# Designing a minibinder against an archaeal PsbP domain protein

The starting design was a 71-residue minibinder with three helices, modelled against a PsbP C-terminal domain-containing protein from a Candidatus Bathyarchaeota archaeon.

Target sequence: MYSLFSIYNFKLNYPVNWRVKLSENASLLDGNVVFFDPEGKASICVTWGELEKAKEKYSSAKDHAQGSLSKMVNEKTTYKTIKVIAQDSIQVNNHKAYLNHIELSILKFGLIPLFPKSVLHSLISIFIHCEESQRFFVIIGDSHPNDYKDLEEKLHYALKSFNCHLPIETIEVLK

Starting binder sequence: MEMTEEEIEREFEELEREYLHFLISFFSDDEELRREYRRLGEEYKKLGGKGAEEHLRKFEEFLEKAERRHR

Folding the sequences together gives this model.
């Protein structure tokens, strides 16, 4: 029921038949990939970038998660509502990671002005700073709240399979 | 061939999710997203509704504000 994404020296299982959209200029050091549910109900996203650049603003993955949440709250005029459901720490494949769970509603004219409707999102974001690969990762599950339980299951499975680096020897050769 | 209104709306929903991911991550380059929004806006304009033109105008304003926030 799951396919493997294993490019740019990290890996993650994602639901079979989900569409993969890789950012145009993705590379080993930074990029973005989104896995879209074919029925439009949910997505899982992985964003990665240089750890040094994240460290310019955030001393840790915890600080990164807190800063992200603060930024989202400061965009309040873009959302009709925003609610923090949870903040937590978890383990992702031997990395300490930090999780924000928020629910928000967007007026189409506030964030994406071309759609005349209110859109609800349940968003889980997981922040990892990987010293081994010198990269940060942000893994995001996004769905309508009514579909959240199904997304949570899929995201849990994806996180269990997530590995944010290849062995150091392999990384040196790829450079 | 022309995209249907349903196809355009579906792609805009996907781009909305991508923008939320961008806001959360803070480190994504948004140039690709901006190009995709503009492309879909032009497809929407081909459908000829007065609402399409107003939506495109508000969209361009939003992109300009988002770009300034992330500089």
């Amino acid at each position: 029921m799951y396919s493997l994404f294993s490019i740019y020296n990290f890996k993650l299982n994602y639901p079979v038949n989900w569409r993969v959209k890789l950012s145009e200029n993705a590379s080993l050091l930074d990029g973005n990939v989104v896995f879209f549910d074919p029925e439009g109900k949910a997505s899982i996203c992985v964003t990665w970038g240089e750890l040094e650049k994240a460290k310019e603003k955030y001393s840790s993955a915890k600080d990164h998660a807190q800063g992200s949440l603060s930024k989202m709250v400061n965009e309040k005029t873009t959302y009709k509502t925003i609610k923090v459901i949870a903040q937590d720490s978890i383990q992702v494949n031997n990395h300490k990671a930090y999780l924000n769970h928020i629910e928000l509603s967007i007026l189409k004219f506030g964030l994406i002005p071309l759609f005349p409707k209110s859109v609800l999102h349940s968003l889980i974001s997981i922040f990892i700073h990987c010293e081994e690969s010198q990269r940060f990762f942000v893994i995001i599950g996004d769905s309508h709240p009514n579909d959240y339980k199904d997304l949570e299951e899929k995201l849990h499975y994806a996180l269990k399979s997530f590995n944010c680096h290849l062995p150091i020897e392999t990384i040196e050769v790829l450079k | 061939m022309e995209m249907t209104e349903e196809e355009i709306e579906r792609e805009f929903e996907e781009l909305e999710r991508e923008y939320l991911h961008f806001l959360i991550s803070f480190f994504s380059d948004d140039e690709e997203l901006r190009r995709e929004y503009r492309r879909l806006g032009e497809e929407y304009k081909k459908l000829g509704g007065k609402g399409a033109e107003e939506h495109l105008r508000k969209f361009e304003e939003f992109l300009e504000k988002a770009e300034r926030r992330h500089r």

Helix 1 supplied most of the interface. Its Leu20, His21 and Ile24 lay on a largely hydrophobic stretch of the target's strands, including Cys45, Ile106, Leu123 and Ile140. Alongside, binder Glu14, Arg17 and Glu18 formed salt bridges with target Arg19, Asp142 and Lys21, respectively. Phe27, in the binder's next loop, rested among target Lys53, Ala54, His64 and Phe136. Helix 2 met target Glu24, while helix 3 reached the target loops carrying Glu75 and Phe109.

All structures and binding outcomes here were computed, and none was tested by experiment. Each candidate was made from, and compared with, the best design so far, called the template.

## 1. R10I+H21R+I24L+Y44W

R10I+H21R+I24L+Y44W greatly reduced predicted binding, and the starting design remained the template. The candidate could not be placed reliably on the target, so its contacts were unknown. Previously, binder His21 had touched target Cys45 and Ile140 and hydrogen-bonded to Asp142, while binder Ile24 had sat against target Met72, Leu123 and Ile140. A long, charged arginine or a differently branched leucine may have fitted this patch poorly, but neither was tested alone.

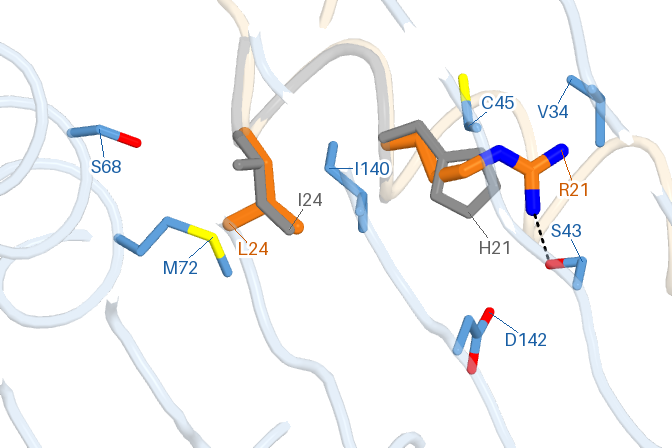
I24L and H21R near target Cys45, Met72, Ile140 and Asp142, with old side chains gray, new ones orange and target residues blue. In every panel, a dashed line is a polar contact in that particular model; the description keeps to bonds found in a majority of the models.

## 2. F26G+K58R

With F26G+K58R the modelled interface improved greatly, and this candidate became the template. In the binder's loop, Phe26 had leaned on target Lys71, whereas glycine only grazed target Lys57. On helix 3, Arg58 settled against target Phe109, which lysine had scarcely reached. Binder Glu13 also gained a salt bridge to target Lys108, and the backbone of binder Ser25 bonded to target His64. Glycine may have relaxed the loop, and arginine's flat guanidinium group suits an aromatic neighbour, but their contributions could not be separated.

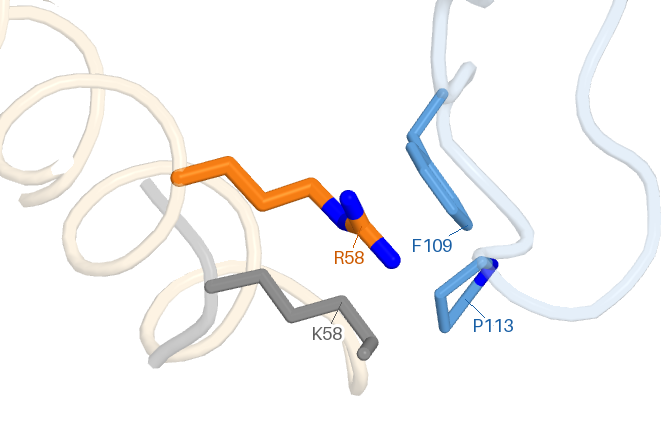
K58R beside target Phe109 and Pro113.

## 3. E13D+H21F+F62R

E13D+H21F+F62R came out ahead in the prediction, and all three mutations were carried forward. Binder Asp13 preserved the salt bridge to target Lys108. Binder Phe21 covered target Val34, Cys45 and Ile140, as histidine had, and also touched target Asp142. Binder Arg62 made only marginal contact with target Leu107, replacing a phenylalanine that by then had no stable partner. A larger, less polar ring at position 21 plausibly suited the hydrophobic strand surface, although the gain belonged to the set.

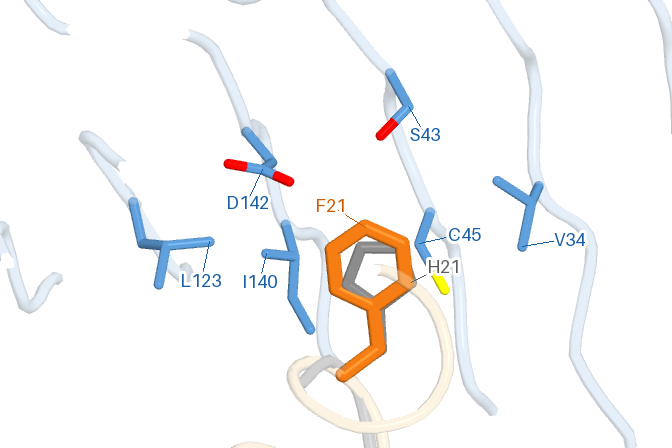
H21F among target Val34, Cys45, Ile140 and Asp142.

## 4. L23M

L23M left predicted binding essentially unchanged and was not adopted. This helix 1 side chain switched from target Met72 to Tyr79. Binder Leu20 gained packing against target Tyr79 and Leu123, but binder Tyr19 lost its hold on target Thr78. Swapping one hydrophobic residue for another apparently redistributed contacts without a net benefit.

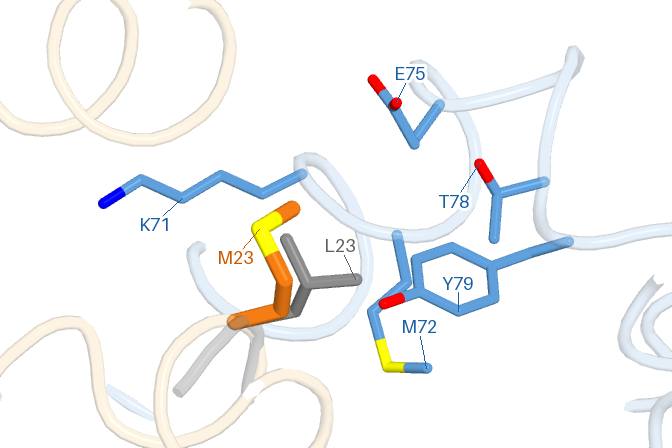
L23M near target Lys71, Met72, Thr78 and Tyr79.

## 5. E18S+F27I+E32L

The modelled interface deteriorated with E18S+F27I+E32L, so the template stood. Binder Ser18 could not replace glutamate's salt bridge to target Lys21, and binder Leu32 lost the contacts with target Ser23 and Glu24. Binder Ile27 stayed in the site phenylalanine had filled, but traded target Lys53 and Lys57 for Tyr58. Binder Glu11 and Glu14 took over pairing with target Lys21, seemingly without making up for the combined losses.

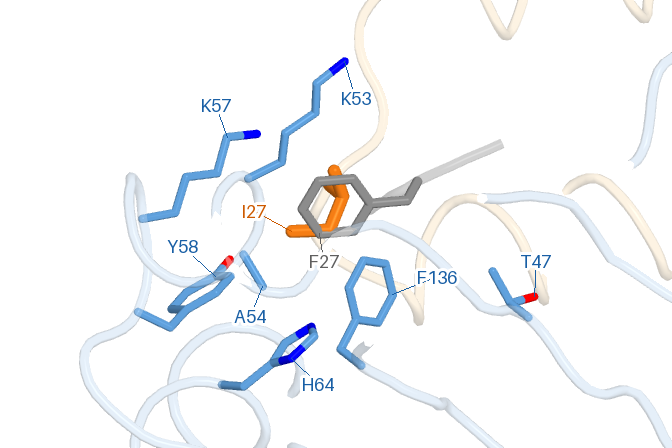
F27I among target Lys53, Ala54, Tyr58, His64 and Phe136.

## 6. R69L

R69L was expected to enhance affinity and entered the template. Near the end of helix 3, Arg69 had formed a salt bridge with target Glu75 and a hydrogen bond to the backbone of target Asn74. Leucine gave these up and lay against target Lys71, whose side chain offers a hydrocarbon stem. Meanwhile, binder Arg62 gained contact with target Ile106 and a bond to the Leu107 backbone, and binder His55 reached target Gly110. The benefit may therefore have come from better seating of the whole helix.

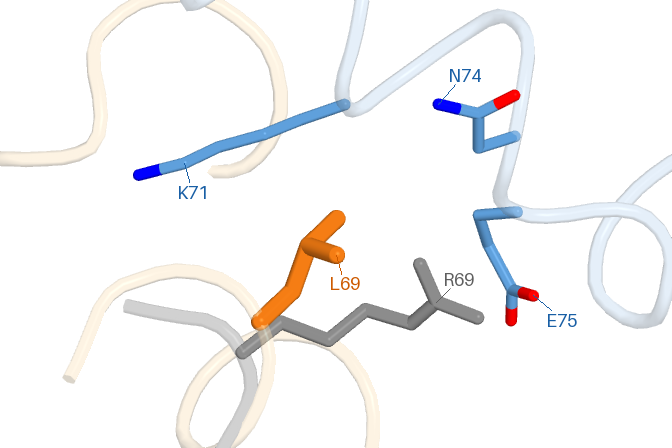
R69L beside target Lys71, Asn74 and Glu75.

## 7. E32T+E36W

E32T+E36W fell far behind in the prediction and was discarded. On helix 2, Glu32 had touched target Ser23 and bonded to the backbone of target Glu24, despite their like charges; threonine hardly reached that loop. Binder Trp36 lay against target Lys21 but could not reproduce glutamate's salt bridge. Binder Arg17 also lost hydrogen bonds to the backbones of target Gly40 and Asp142, suggesting that the disturbance spread to helix 1.

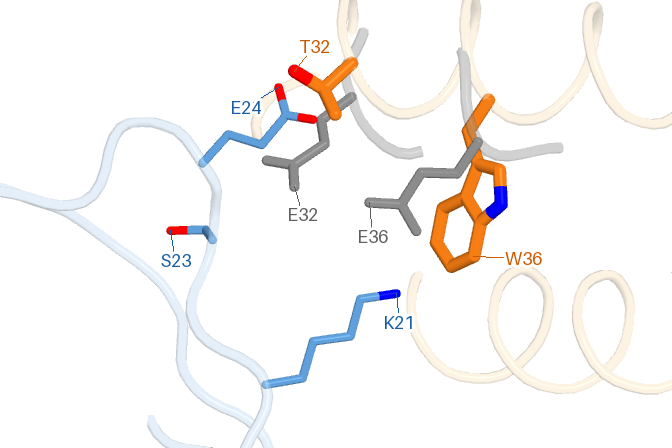
E32T and E36W with target Lys21, Ser23 and Glu24.

## 8. R62F

Restoring the original phenylalanine with R62F reduced predicted binding, so arginine stayed. Binder Arg62 had packed against target Thr78, Ile106 and Phe109 while hydrogen-bonding to the Leu107 backbone. Phenylalanine merely brushed target Thr77 and Thr78. This single mutation showed that arginine was preferred in this template, probably because it combined reach with a hydrogen-bonding tip.

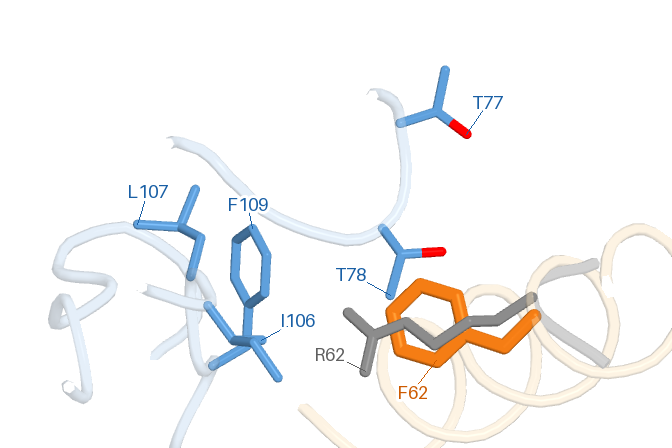
R62F near target Thr77, Thr78, Ile106, Leu107 and Phe109.

## 9. H55R

H55R came out about level in the prediction, leaving the template as it was. On helix 3, both histidine and arginine hydrogen-bonded to the backbone of target Phe109. Histidine's additional packing against target Phe109 and Gly110 disappeared, apparently at little cost.

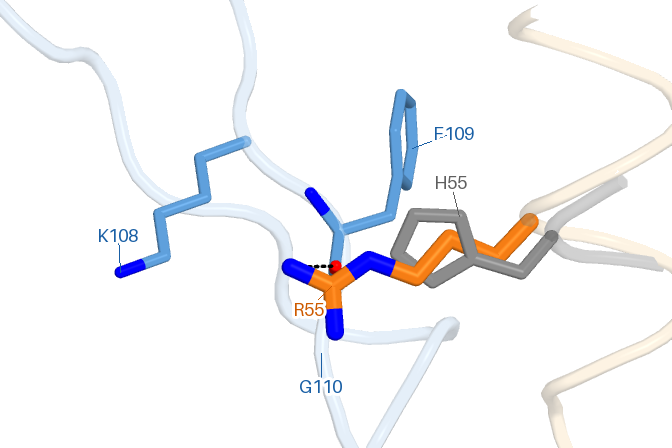
H55R beside target Lys108, Phe109 and Gly110.

## 10. L69Q

L69Q was expected to reduce affinity and was dropped. Leucine's packing against target Lys71 gave way to a hydrogen bond from the backbone of binder Gln69. The contacts that binder His55 and Arg62 had gained in candidate 6 vanished again. Leucine had now outperformed both arginine and glutamine, supporting the inference that a nonpolar residue here helped position helix 3.

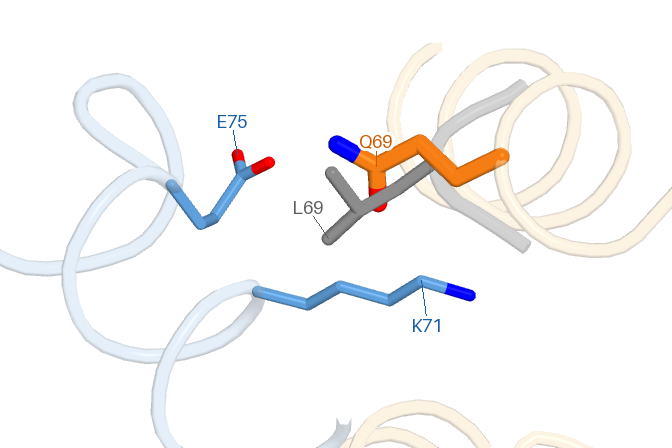
L69Q with target Lys71 and Glu75.

## 11. Y19L+L23M+G41A+H55R

Predicted binding improved with Y19L+L23M+G41A+H55R, which became the template. Binder Leu19 gave up tyrosine's hydrogen bond to target Thr78, while binder Met23 spread across target Lys71, Met72 and Tyr79, where leucine had touched only Met72. Binder Arg55 kept contact with target Gly110 but not Phe109, and binder Lys65 gained a salt bridge to target Glu75.

Binder position 41 had no stable target contact before or after, though alanine generally stabilizes a helix relative to glycine. Since L23M and H55R had each been neutral in earlier templates, the gain may have come from the other mutations or from the combination.

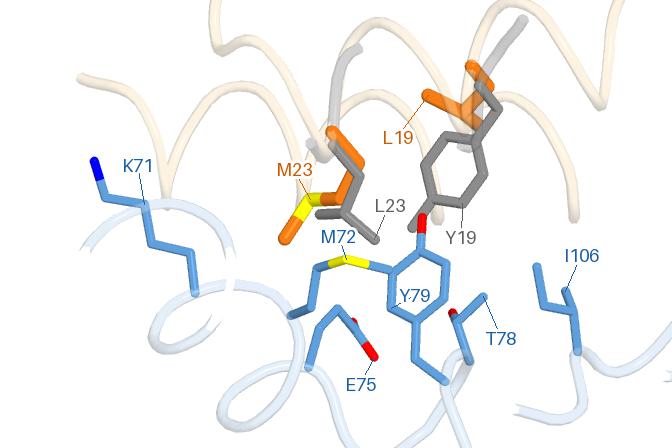
L23M and Y19L near target Lys71, Met72, Thr78 and Tyr79.

## 12. L20K+E36L

The modelled interface deteriorated sharply with L20K+E36L, and neither mutation was kept. Binder Leu20 had packed against target Ile106 and Leu123, and binder Glu36 had paired with target Lys21. Neither replacement found a lasting partner. The binder shifted, breaking its salt bridges to target Lys108 and Arg19. Placing a charge on a hydrophobic patch was a likely cause, although losing Glu36, as in candidate 7, may also have mattered.

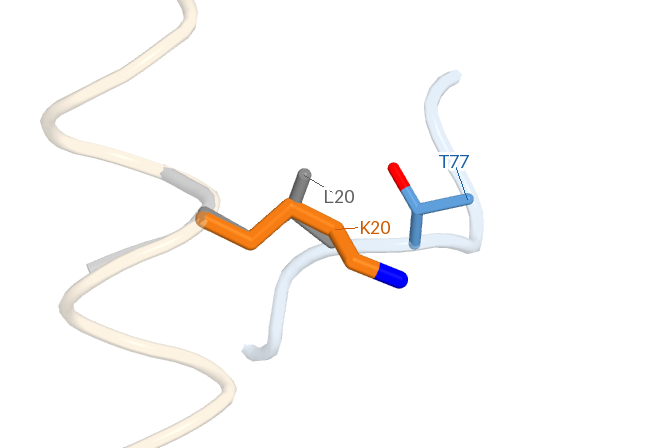
L20K near target Thr77, with the old binder laid onto the new pose.

## 13. E9Y+R10Q

E9Y+R10Q made no appreciable difference to predicted binding and was set aside. Early in helix 1, Tyr9 packed against target Leu111, which glutamate had only skimmed. Binder Gln10 removed a positive charge close to target Arg19. Both changes looked chemically favorable, and the contacts did not explain the lack of benefit.

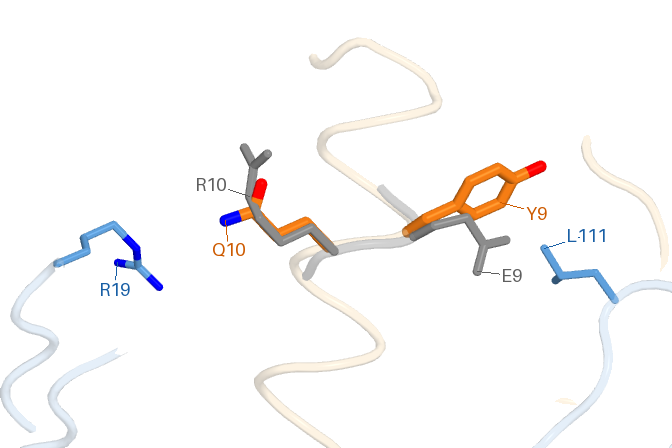
E9Y and R10Q with target Arg19 and Leu111.

## 14. E18R+E32L+R58T+R62P

E18R+E32L+R58T+R62P came out behind in the prediction, so the template was retained. Binder Arg18 exchanged the salt bridge with target Lys21 for hydrogen bonds to that residue's backbone and to target Asn32. Binder Leu32, Thr58 and Pro62 kept some packing but lost bonds to the target backbone at Glu24, Pro113 and Leu107, respectively. Proline could also have strained helix 3, leaving several possible causes.

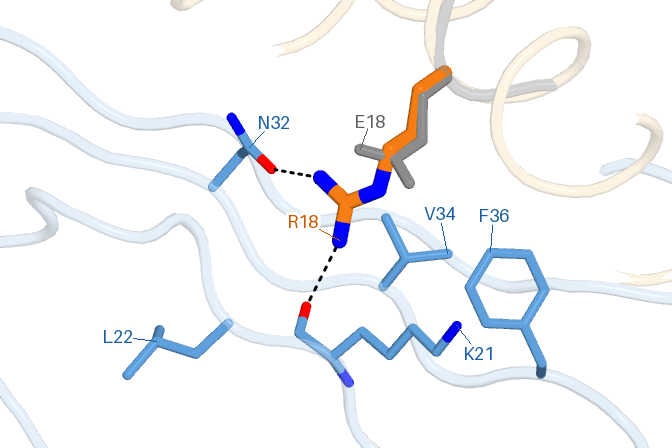
E18R among target Lys21, Asn32, Val34 and Phe36.

## 15. M23Q+R62K+H70N

With M23Q+R62K+H70N, predicted binding was about the same, and the template did not change. Binder Gln23 still lay against target Met72 and Tyr79, and the backbone of binder Asn70 still bonded to target Lys57, though both positions lost target Lys71. Binder Lys62 kept only target Thr78. New contacts elsewhere, including binder Phe27 with target His64, may have offset these losses.

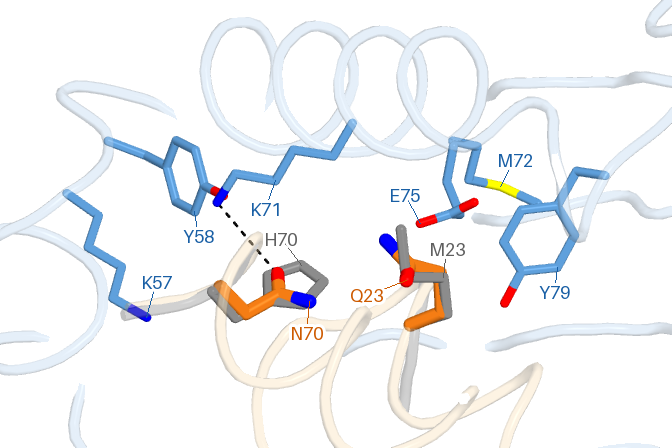
M23Q and H70N near target Lys57, Lys71, Met72 and Tyr79.

## 16. E14K+F21K+F59D+L69K

E14K+F21K+F59D+L69K reduced predicted binding and was rejected. Reversing the charge at binder position 14 removed the salt bridge to target Arg19 and the packing against target Phe36. Binder Lys21 retained only target Cys45 from the patch phenylalanine had covered. Binder Asp59, like the phenylalanine before it, offered little contact. Binder Lys69 added interactions with target Lys71 and Asn74, but the losses along helix 1 probably outweighed any benefit.

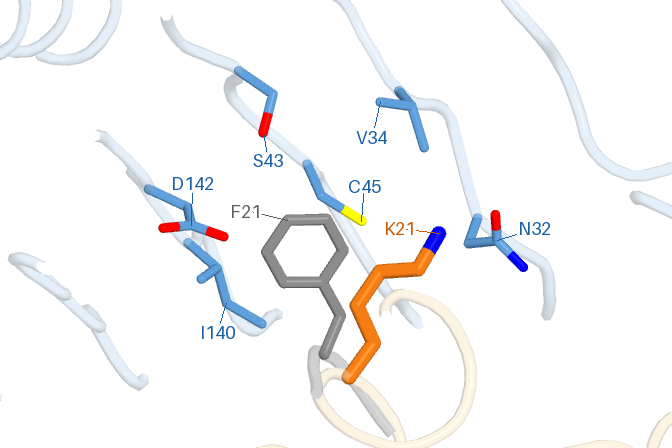
F21K among target Val34, Cys45, Ile140 and Asp142.

## The resulting design and what the target favors

The best design was candidate 11, which came out far ahead of the start in the prediction and had a confidently modelled interface. It carried E13D+Y19L+H21F+L23M+F26G+G41A+H55R+K58R+F62R+R69L.

Final binder sequence: MEMTEEEIEREFDELERELLFFMISGFSDDEELRREYRRLAEEYKKLGGKGAEERLRRFEERLEKAERLHR

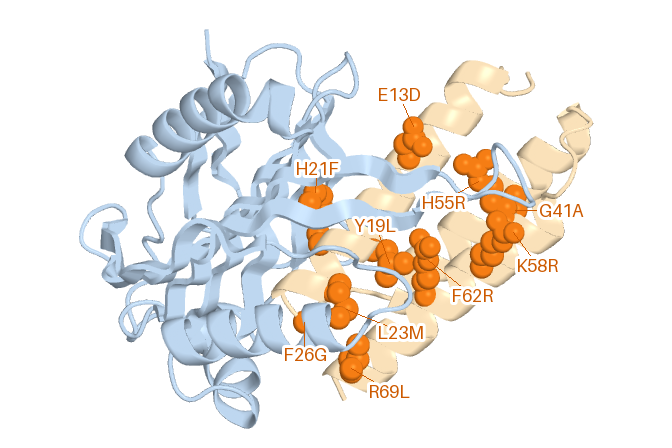
The whole final complex, with the target pale blue, the binder pale orange and side chains that differ from the start as orange spheres.

The predictions favored a hydrophobic centre on helix 1, with binder Leu20, Phe21 and Ile24 covering target Val34, Cys45, Ile106, Leu123 and Ile140. Binder position 23 was more tolerant, and the favored loop combined Gly26 with an aromatic Phe27.

Around this centre, the preferred models paired complementary charges: acidic binder residues at 13 and 14 with target Lys108 and Arg19, binder Glu18 and Glu36 with target Lys21, and binder Arg17 with target Asp142. Long polar side chains at binder positions 32, 58 and 62 reached the target's backbone. Single mutations most directly supported binder Arg62 over phenylalanine and Leu69 over arginine or glutamine.

The predictions disfavored candidates that put positive charge at binder positions 20 or 21, or removed the glutamates at 14, 18, 32 or 36, although these warnings all rested on combined mutations.